# Tuning a minibinder against an Amycolatopsis FMN-binding protein

The target is a pyridoxamine 5'-phosphate oxidase-like FMN-binding protein from Amycolatopsis methanolica: MNPEEVAEFLHAGHTALVASHRSDRTIHLVPMWYEIVDGNPSMWSFARSQKVLNLRRDPTVTVLVEAGSEYQELRGVQLTGKARIVDDPAEVLRIGAQIHRKYNAPAEAGPQELPEALRRQAAKRVVIVVTVDRTASWDHRKLGGGY

The starting design is a 78-residue helical minibinder: NDDDDVEAFRESLKRAIDVVERSGPDEEEPVDNFNFFARDNFRNLAPRAGPESARRLRRIYREGLRLVRDIRRRQRQQ

The predicted pose of the binder on its target:
């Protein structure tokens, strides 16, 4: 994929798989919702979750977003980088609201007011912000029969 | 329109339920996210929908709550 195609794919509402290192060196791998905020993959997470504990200890993170059910339709983006944990309440709410809007329906709804429930959700959470060091992507729809 | 809103709601809940199913039983956050997003979406959509569409939205919402509960129950029995 070119950079514009990567950006469109990452915006499309696919689920991310997020990998972090446990203290025993095994991989913790979980699906997460995310948004690209200020150019950075950003995820809402419970402040005391296993993934936050892992990333505070070792910020090495891999994020995979993929789609397709048929070989010729497979697409994916893998992002490798370092996580930082953001716990400033105003930033947590701001970023969490953007993630909520991305996966919320209907997509054509105008700007939503931040409900009290969203503020309570933000109070439990931090944001994982990824500084991306490496991007890899593939798009099998570009595989022609040009043999 | 109402049919597009109902289908968008169904698809958004399906995505949230998929996250619950693909996570482990000790991951509380996927369930908390589902409960919040499902309730918020339902409360936004139902008041502006016609009566039939509001009933469809309520059915989707209640079925989603039950399915998430059943998924976690099944996972804890493993």
């Amino acid at each position: 994929m070119n950079p514009e195609e990567v950006a469109e794919f990452l915006h499309a509402g696919h689920t991310a798989l997020v990998a972090s290192h446990r203290s025993d060196r095994t991989i913790h791998l979980v699906p997460m919702w995310y948004e690209i905020v200020d150019g950075n993959p950003s995820m809402w997470s419970f402040a005391r979750s296993q993934k936050v504990l892992n990333l505070r200890r070792d910020p090495t993170v891999t994020v995979l977003v993929e789609a397709g059910s048929e070989y010729q339709e497979l697409r994916g983006v893998q992002l490798t980088g370092k996580a930082r944990i953001v716990d400033d309440p105003a930033e947590v709410l701001r970023i969490g609201a953007q993630i909520h809007r991305k996966y919320n329906a209907p997509a054509e709804a105008g700007p939503q007011e931040l409900p009290e429930a969203l503020r309570r959700q933000a109070a439990k959470r931090v944001v994982i912000v990824v500084t991306v060091d490496r991007t890899a992507s593939w798009d099998h729809r570009k595989l022609g029969g040009g043999y | 329109n109402d049919d597009d809103d109902v289908e968008a709601f169904r698809e958004s809940l399906k995505r949230a339920i998929d996250v619950v199913e693909r996570s482990g039983p000790d991951e509380e956050e996927p369930v908390d996210n589902f409960n919040f997003f499902a309730r918020d979406n339902f409360r936004n959509l139902a008041p502006r929908a016609g009566p039939e569409s509001a009933r469809r939205l309520r059915r989707i919402y209640r079925e989603g709550l039950r399915l998430v509960r059943d998924i976690r129950r099944r996972q804890r029995q493993q």

At the site, the target's strands present Pro31, Phe46 and Arg125, with Trp33 and Lys51 nearby. Its helices add His100, Tyr103, Ala117, Leu118 and Gln121, and a loop supplies Asn104 through Pro106.

All structures here, and every effect on binding, are computed rather than measured. Each variant makes several binder substitutions in the parent sequence, meaning the best design so far, so explanations involving any single residue are inferences.

## The Trp33 and Phe46 surfaces

The first variant combines A16G, E28Y and R48E. Ala16 rests on the target's Trp33, while Glu28 and Arg48 only graze its Phe46 and Pro106, respectively. The set is predicted to impair binding, and the model cannot place the binder reliably. Glycine may contribute by removing a packing methyl group and loosening helix 1.

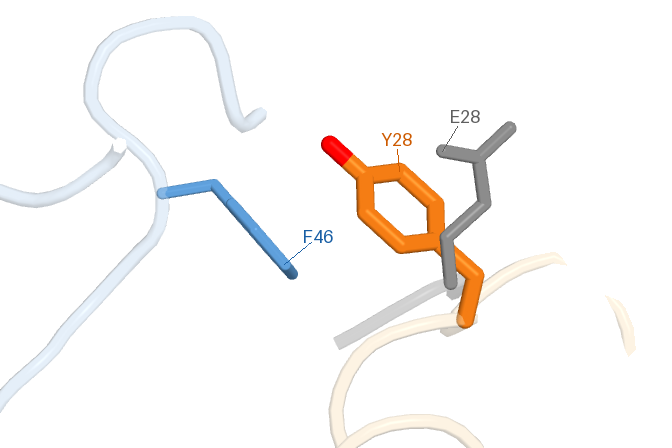
E28Y beside target Phe46, with the old side chain gray, the new one orange and target residues blue. Here and below, any dashes link polar atoms that lie close in one sampled model; the description keeps to bonds found in a majority of the models.

Next come N1M, F9D and E29K. Asn1 and Phe9 have no lasting target contacts, but Glu29 lies against target Ser45 and Phe46, hydrogen-bonds to the latter's backbone, and forms salt bridges with Lys51 and Arg125. By the model, this variant is much less likely to bind. No dependable complex emerges, plausibly because lysine faces those positive charges.

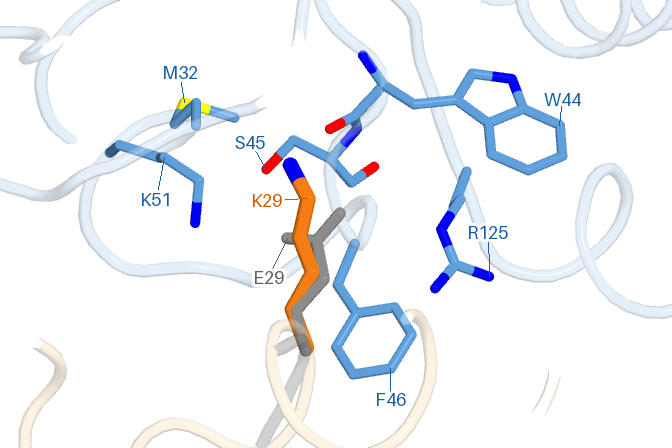
E29K overlaid on the parent's pose, near target Phe46, Lys51 and Arg125.

R15Q, A16M and S23V replace residues that respectively hydrogen-bond to the target's Tyr103 backbone, touch its Trp33 and touch its Pro31. Predicted binding is impaired, and the binder's position becomes uncertain. Larger side chains may fit poorly where alanine and serine sit against rings.

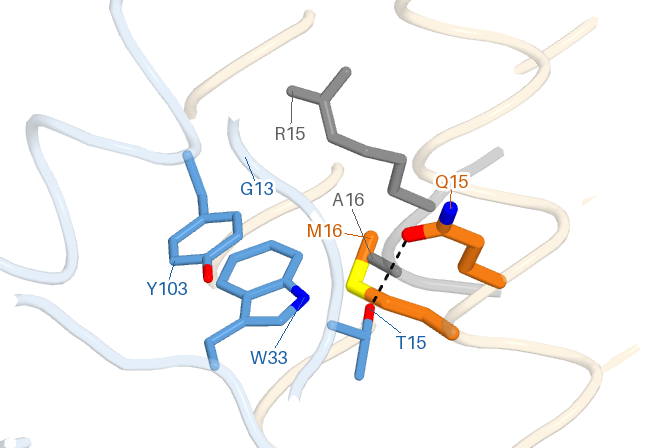
R15Q and A16M with target Gly13, Thr15, Trp33 and Tyr103.

R22K, E29Q and R48V neutralize Glu29 and replace arginines that skim the target, Arg22 near its Thr15, Leu17 and Pro31. The model finds binding far less likely and offers no clear docking. Glutamine keeps glutamate's shape, so the missing charge is a reasonable suspect.

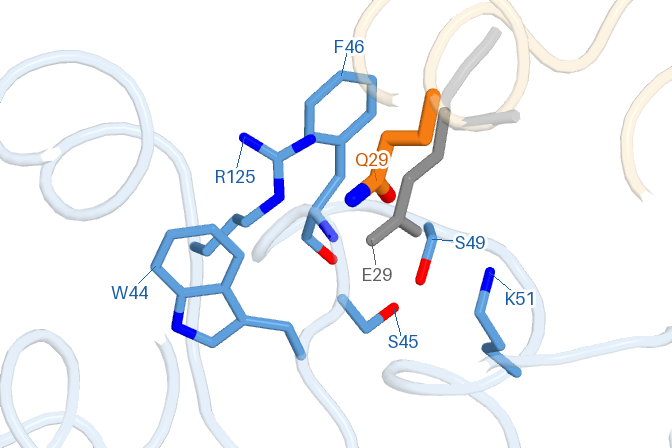
E29Q superimposed on the parent's pose, with target Ser45, Lys51 and Arg125.

Another variant carries R22P, E27Y and L45R. The binder's Glu27 hydrogen-bonds to target His28, touches Val30 and pairs with Lys51, while its Leu45 leans on target Pro106. These substitutions are predicted to impair binding. The new contacts are unresolved, but losing an acid beside Lys51 and putting proline in helix 1 could both cost.

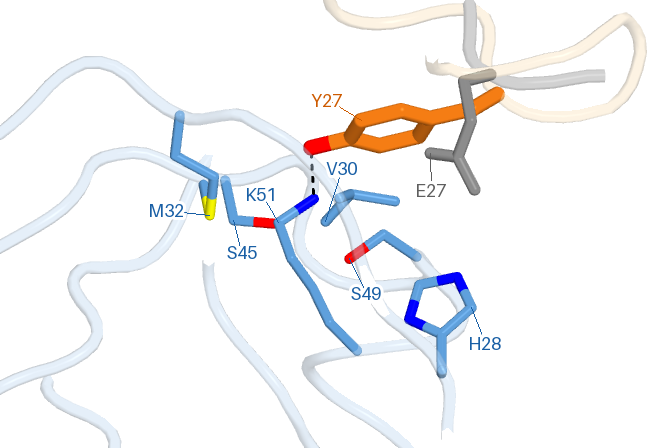
E27Y among target His28, Val30 and Lys51.

E29Q returns alongside V19A and F37Y. Val19 covers the target's Pro31 and Trp33, and Phe37 meets its Trp33 and His100. A large loss of binding is predicted, with no settled arrangement. Reduced hydrophobic packing at position 19 may compound the lost charge.

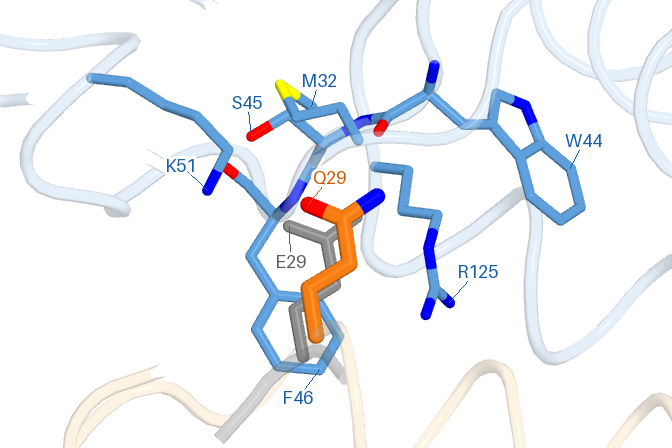
E29Q laid onto the parent's pose, near target Met32, Phe46, Lys51 and Arg125.

## Helix 2 along His100, Asn104 and Gln121

E29I and F37Y are joined by N41F, which replaces an asparagine hydrogen-bonded to target Asn104. This variant is less likely to bind, by the model, and its placement is unclear. Neither isoleucine nor phenylalanine can reproduce the polar side-chain bonds they displace, which may explain the result.

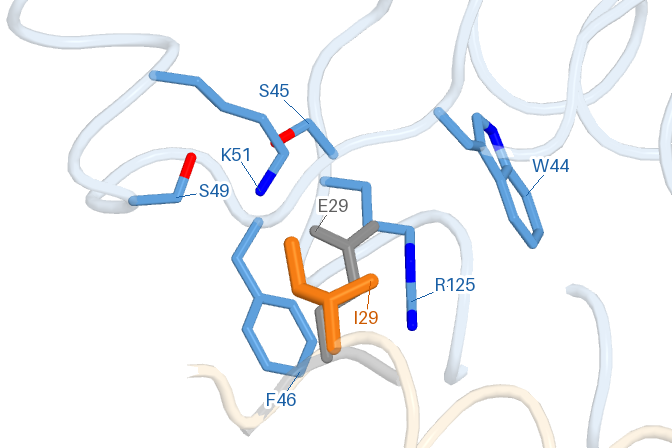
E29I overlaid on the parent's pose, beside target Phe46, Lys51 and Arg125.

S23N, E29R and F36L alter the contact with target Pro31, the salt-bridging glutamate, and Phe36, which nestles among target His100, Ala117, Leu118 and Gln121. The prediction is impaired binding, without a trustworthy structure. Charge reversal at position 29 is a likely contributor.

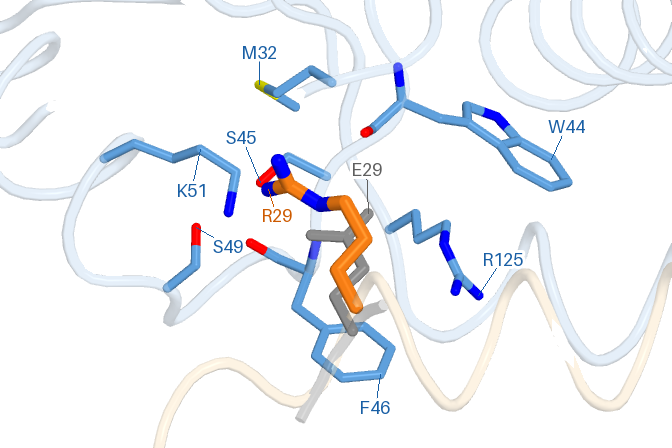
E29R superimposed on the parent's pose, with target Ser45, Lys51 and Arg125.

F36L appears again, with D32E and N41S. Asp32 touches target Phe46, hydrogen-bonds to Gln121 and forms salt bridges with Lys124 and Arg125. The combination is predicted to improve binding, and all three substitutions enter the parent sequence.

Glu32 keeps the contacts with target Phe46 and Gln121 but drops the salt bridges, and Glu29 loses its bridge to target Arg125. Leu36 fits against target His100, Ala117 and Leu118. Ser41 preserves the hydrogen bond to target Asn104, which the binder's Asp40 now also reaches. Smaller residues at 36 and 41 may let helix 2 seat better.

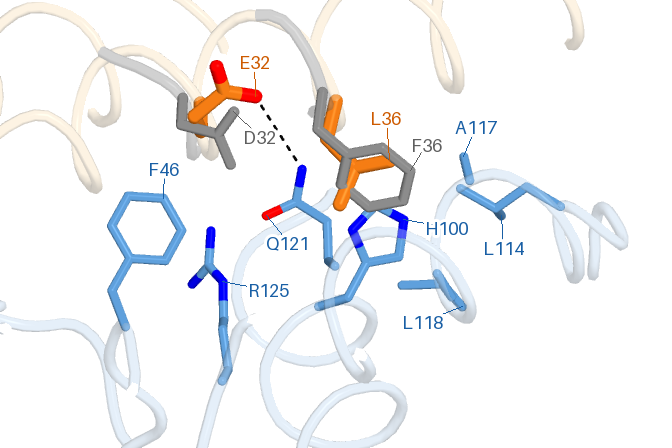
F36L and D32E with target Phe46, His100, Leu118 and Gln121.

On this parent, S23P, E28L and D40E change Ser23, Glu28 (now resting on target Phe46) and Asp40, which hydrogen-bonds to target His100 and Asn104 and touches Leu114. Modelled binding suffers badly, and no reliable interface forms. Glutamate may overshoot aspartate's partners, or proline may distort the binder's loop.

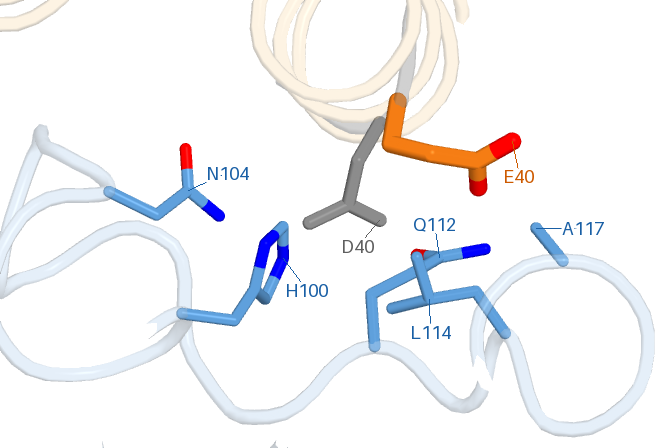
D40E laid onto the parent's pose, near target His100, Asn104 and Leu114.

E28I, L36M and R48K replace Glu28 on target Phe46, Leu36 by target Leu118, and Arg48, which now brushes target Glu108. The model rates this variant much less likely to bind. With its geometry undetermined, the contacts cannot explain so large a drop.

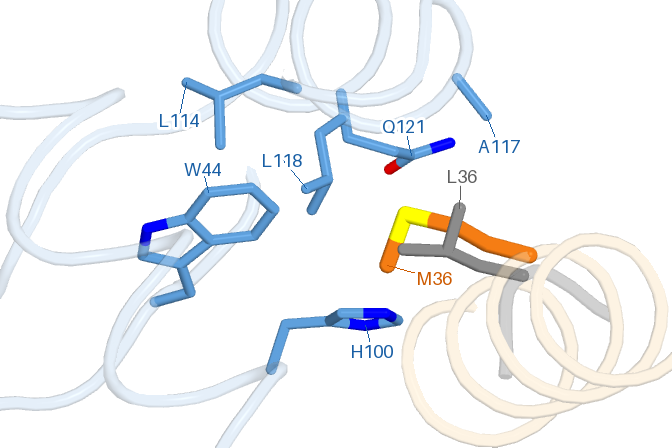
L36M among target His100, Ala117, Leu118 and Gln121.

A16M, F37S and R48N follow. Ala16 and Phe37 both meet target Trp33, and Phe37 also reaches target His100 and Tyr103. Binding is predicted to be severely impaired, and the binder finds no definite position. Serine probably leaves this aromatic patch poorly covered, while methionine may crowd it.

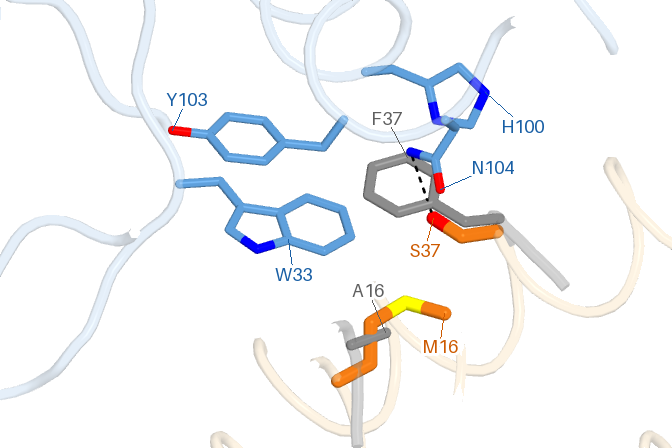
F37S and A16M with target Trp33, His100 and Tyr103.

E29V, F37S and D40L exchange the acids facing target Lys51 and His100 for hydrophobic residues, and the ring on target Trp33 for a polar one. By the model, binding becomes far less likely. No convincing complex results, perhaps because each substitution mismatches the chemistry opposite it.

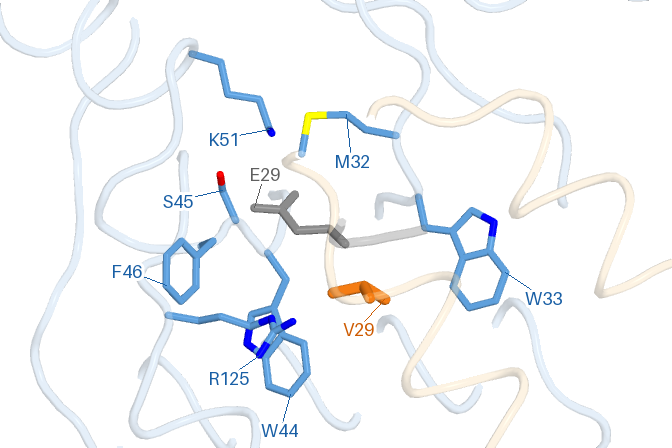
E29V near target Ser45, Phe46, Lys51 and Arg125.

Next are F37V, R39K and N44A. Phe37 occupies the aromatic patch, Arg39 sits near the like-charged target Arg120, and Asn44 grazes target Gly110. This set is predicted to improve binding greatly and becomes the parent sequence.

Val37 holds on to target Trp33 and Tyr103, though neither it nor Leu36 now lies against target His100. Lys39 has no persistent contact, and Ala44 just brushes target Pro106. On helix 1, Ser12 gains a hydrogen bond to the target's Tyr103 backbone, while Arg15 settles against that tyrosine and bonds to the target's Gly13 backbone. A smaller hydrophobic residue at 37 may let helix 1 approach, and reduced repulsion at 39 may help too.

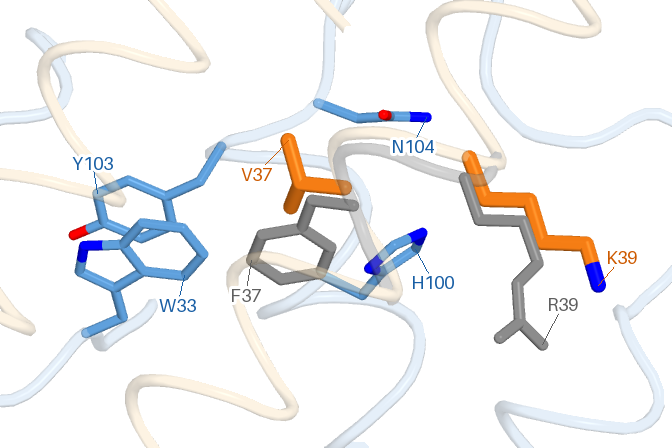
F37V and R39K with target Trp33, His100, Tyr103 and Asn104.

## Around Tyr103 and Gln121

V19L, E32D and R56E change Val19, lying on target Thr15, Pro31 and Trp33; Glu32, on target Phe46 and Gln121; and Arg56, which has no regular partner. The variant is less likely to bind, by the model. Asp32 regains salt bridges to target Lys124 and Arg125, but Leu19 loses target Thr15, Val37 leaves target Tyr103, and helix 1's newly gained hydrogen bonds disappear. The extra charge pairs apparently do not offset poorer seating of helix 1.

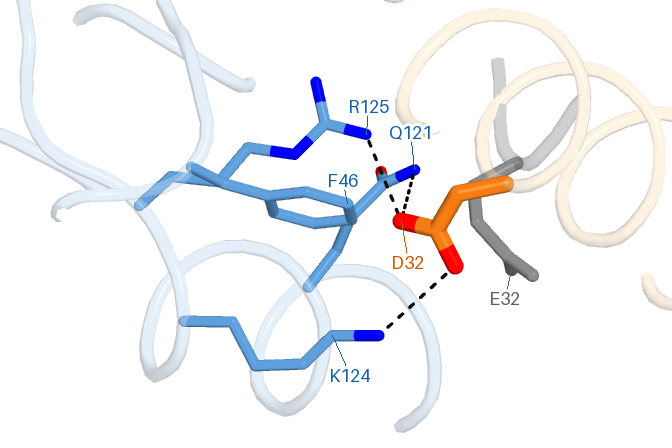
E32D with target Phe46, Gln121, Lys124 and Arg125.

S12L, E27H and V37R replace the serine bonded to target Tyr103, the loop acid paired with target Lys51, and the valine on the aromatic patch. They are predicted to impair binding sharply, leaving the interface undefined. Burying arginine's charge in place of valine could be especially costly.

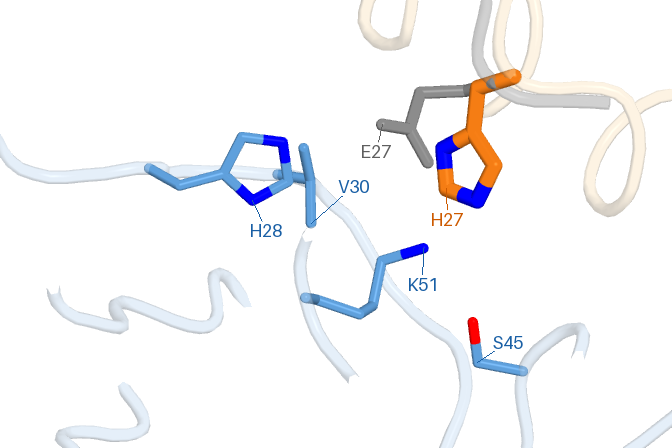
E27H overlaid on the parent's pose, beside target His28, Val30 and Lys51.

S12L is then combined with L36F and A44F. Leu36 contacts target Ala117, Leu118 and Gln121, while Ala44 sits at the rim. The model makes binding much less likely. Leu12 touches target Asn104 in place of the backbone bond, Phe36 adds target His100, and Phe44 only skims the surface. Meanwhile, Glu32 and Asn33 lose their hydrogen bonds to target Gln121 and Arg125, and Val37 leaves target Tyr103, suggesting that added bulk displaces helix 2.

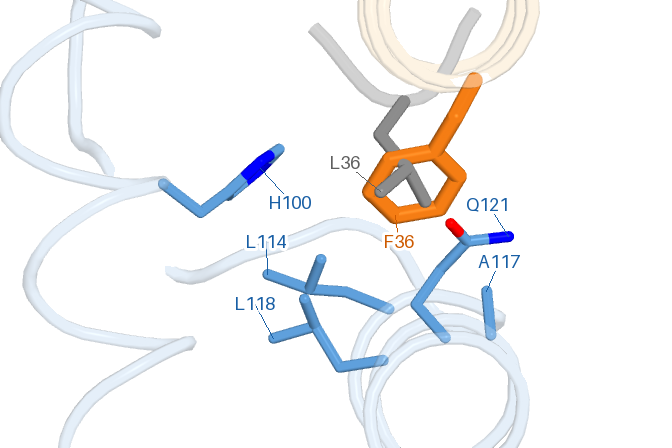
L36F among target His100, Ala117, Leu118 and Gln121.

Another variant joins S12L to E28I and S41Q. Glu28 lies on target Phe46, and Ser41 hydrogen-bonds to target Asn104 and the Ala105 backbone. Predicted binding is heavily impaired. Ile28 keeps its contact, and Leu12 and Gln41 both engage target Asn104, but the Ala105 bond goes and Arg15 loses its hold on target Gly13 and Tyr103. The longer side chains may push helix 1 away.

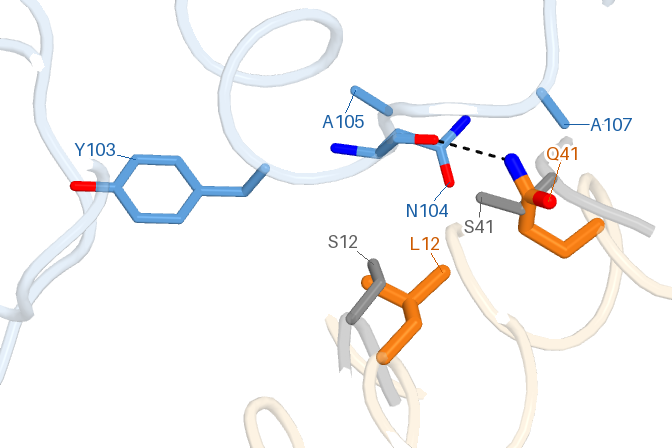
S41Q and S12L with target Tyr103, Asn104 and Ala105.

A8F, E32P and D40F replace an alanine grazing target Ala105, the glutamate bonded to target Gln121, and the aspartate bonded to target His100 and Asn104. This variant is far less likely to bind, by the model, and has no credible docking. Proline probably disrupts helix 2, and phenylalanine cannot supply aspartate's hydrogen bonds.

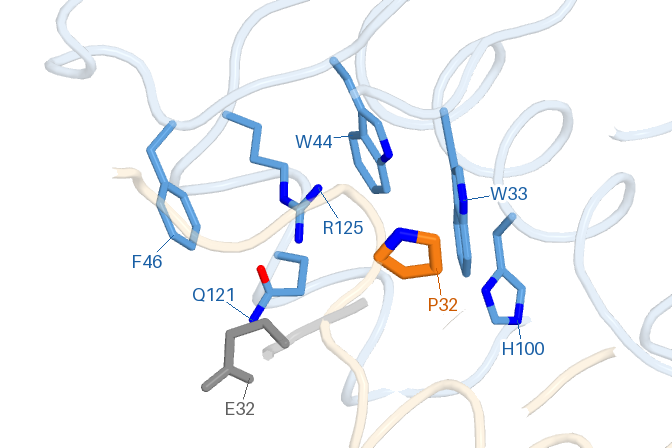
E32P superimposed on the parent's pose, near target Phe46, Gln121 and Arg125.

## The whole interface

The best design carries D32E, F36L, F37V, R39K, S41 in place of Asn41 (N41S) and N44A, and by the model it is far more likely to bind than the start: NDDDDVEAFRESLKRAIDVVERSGPDEEEPVENFNLVAKDSFRALAPRAGPESARRLRRIYREGLRLVRDIRRRQRQQ

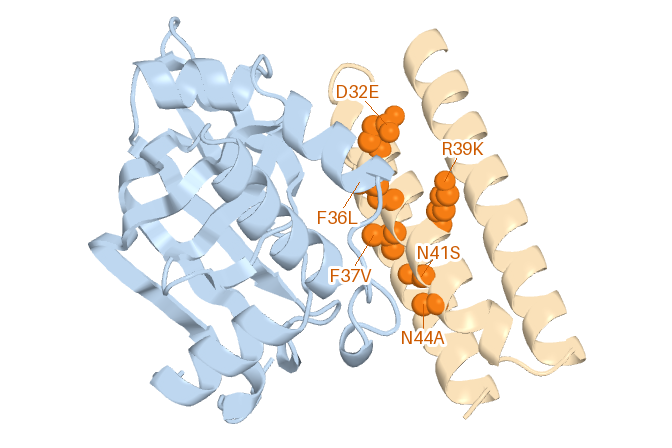
The final complex, with the target pale blue, the binder pale orange and side chains that differ from the start as orange spheres.

The predictions favor acids at binder positions 27 and 29, facing target Lys51. Every variant replacing either fares worse, although always with other substitutions present. They also favor hydrogen-bonding residues along helix 2: Glu32 for target Gln121, Asn33 for target Arg125, Asp40 for target His100 and Asn104, and a small Ser41 beside that loop.

The preferred hydrophobic residues are compact. Ala16, Val19 and Val37 surround target Trp33, and Leu36 lies against target Ala117 and Leu118. That fit appears to leave room for the binder's Ser12 and Arg15 to hydrogen-bond to the target's backbone.

On these predictions, avoid positive or neutral residues at 29, polar or charged residues at 37, extra bulk at 12, 16, 36 or 41, and proline in or between the interface helices. Additional salt bridges do not seem worth giving up the close fit of both helices.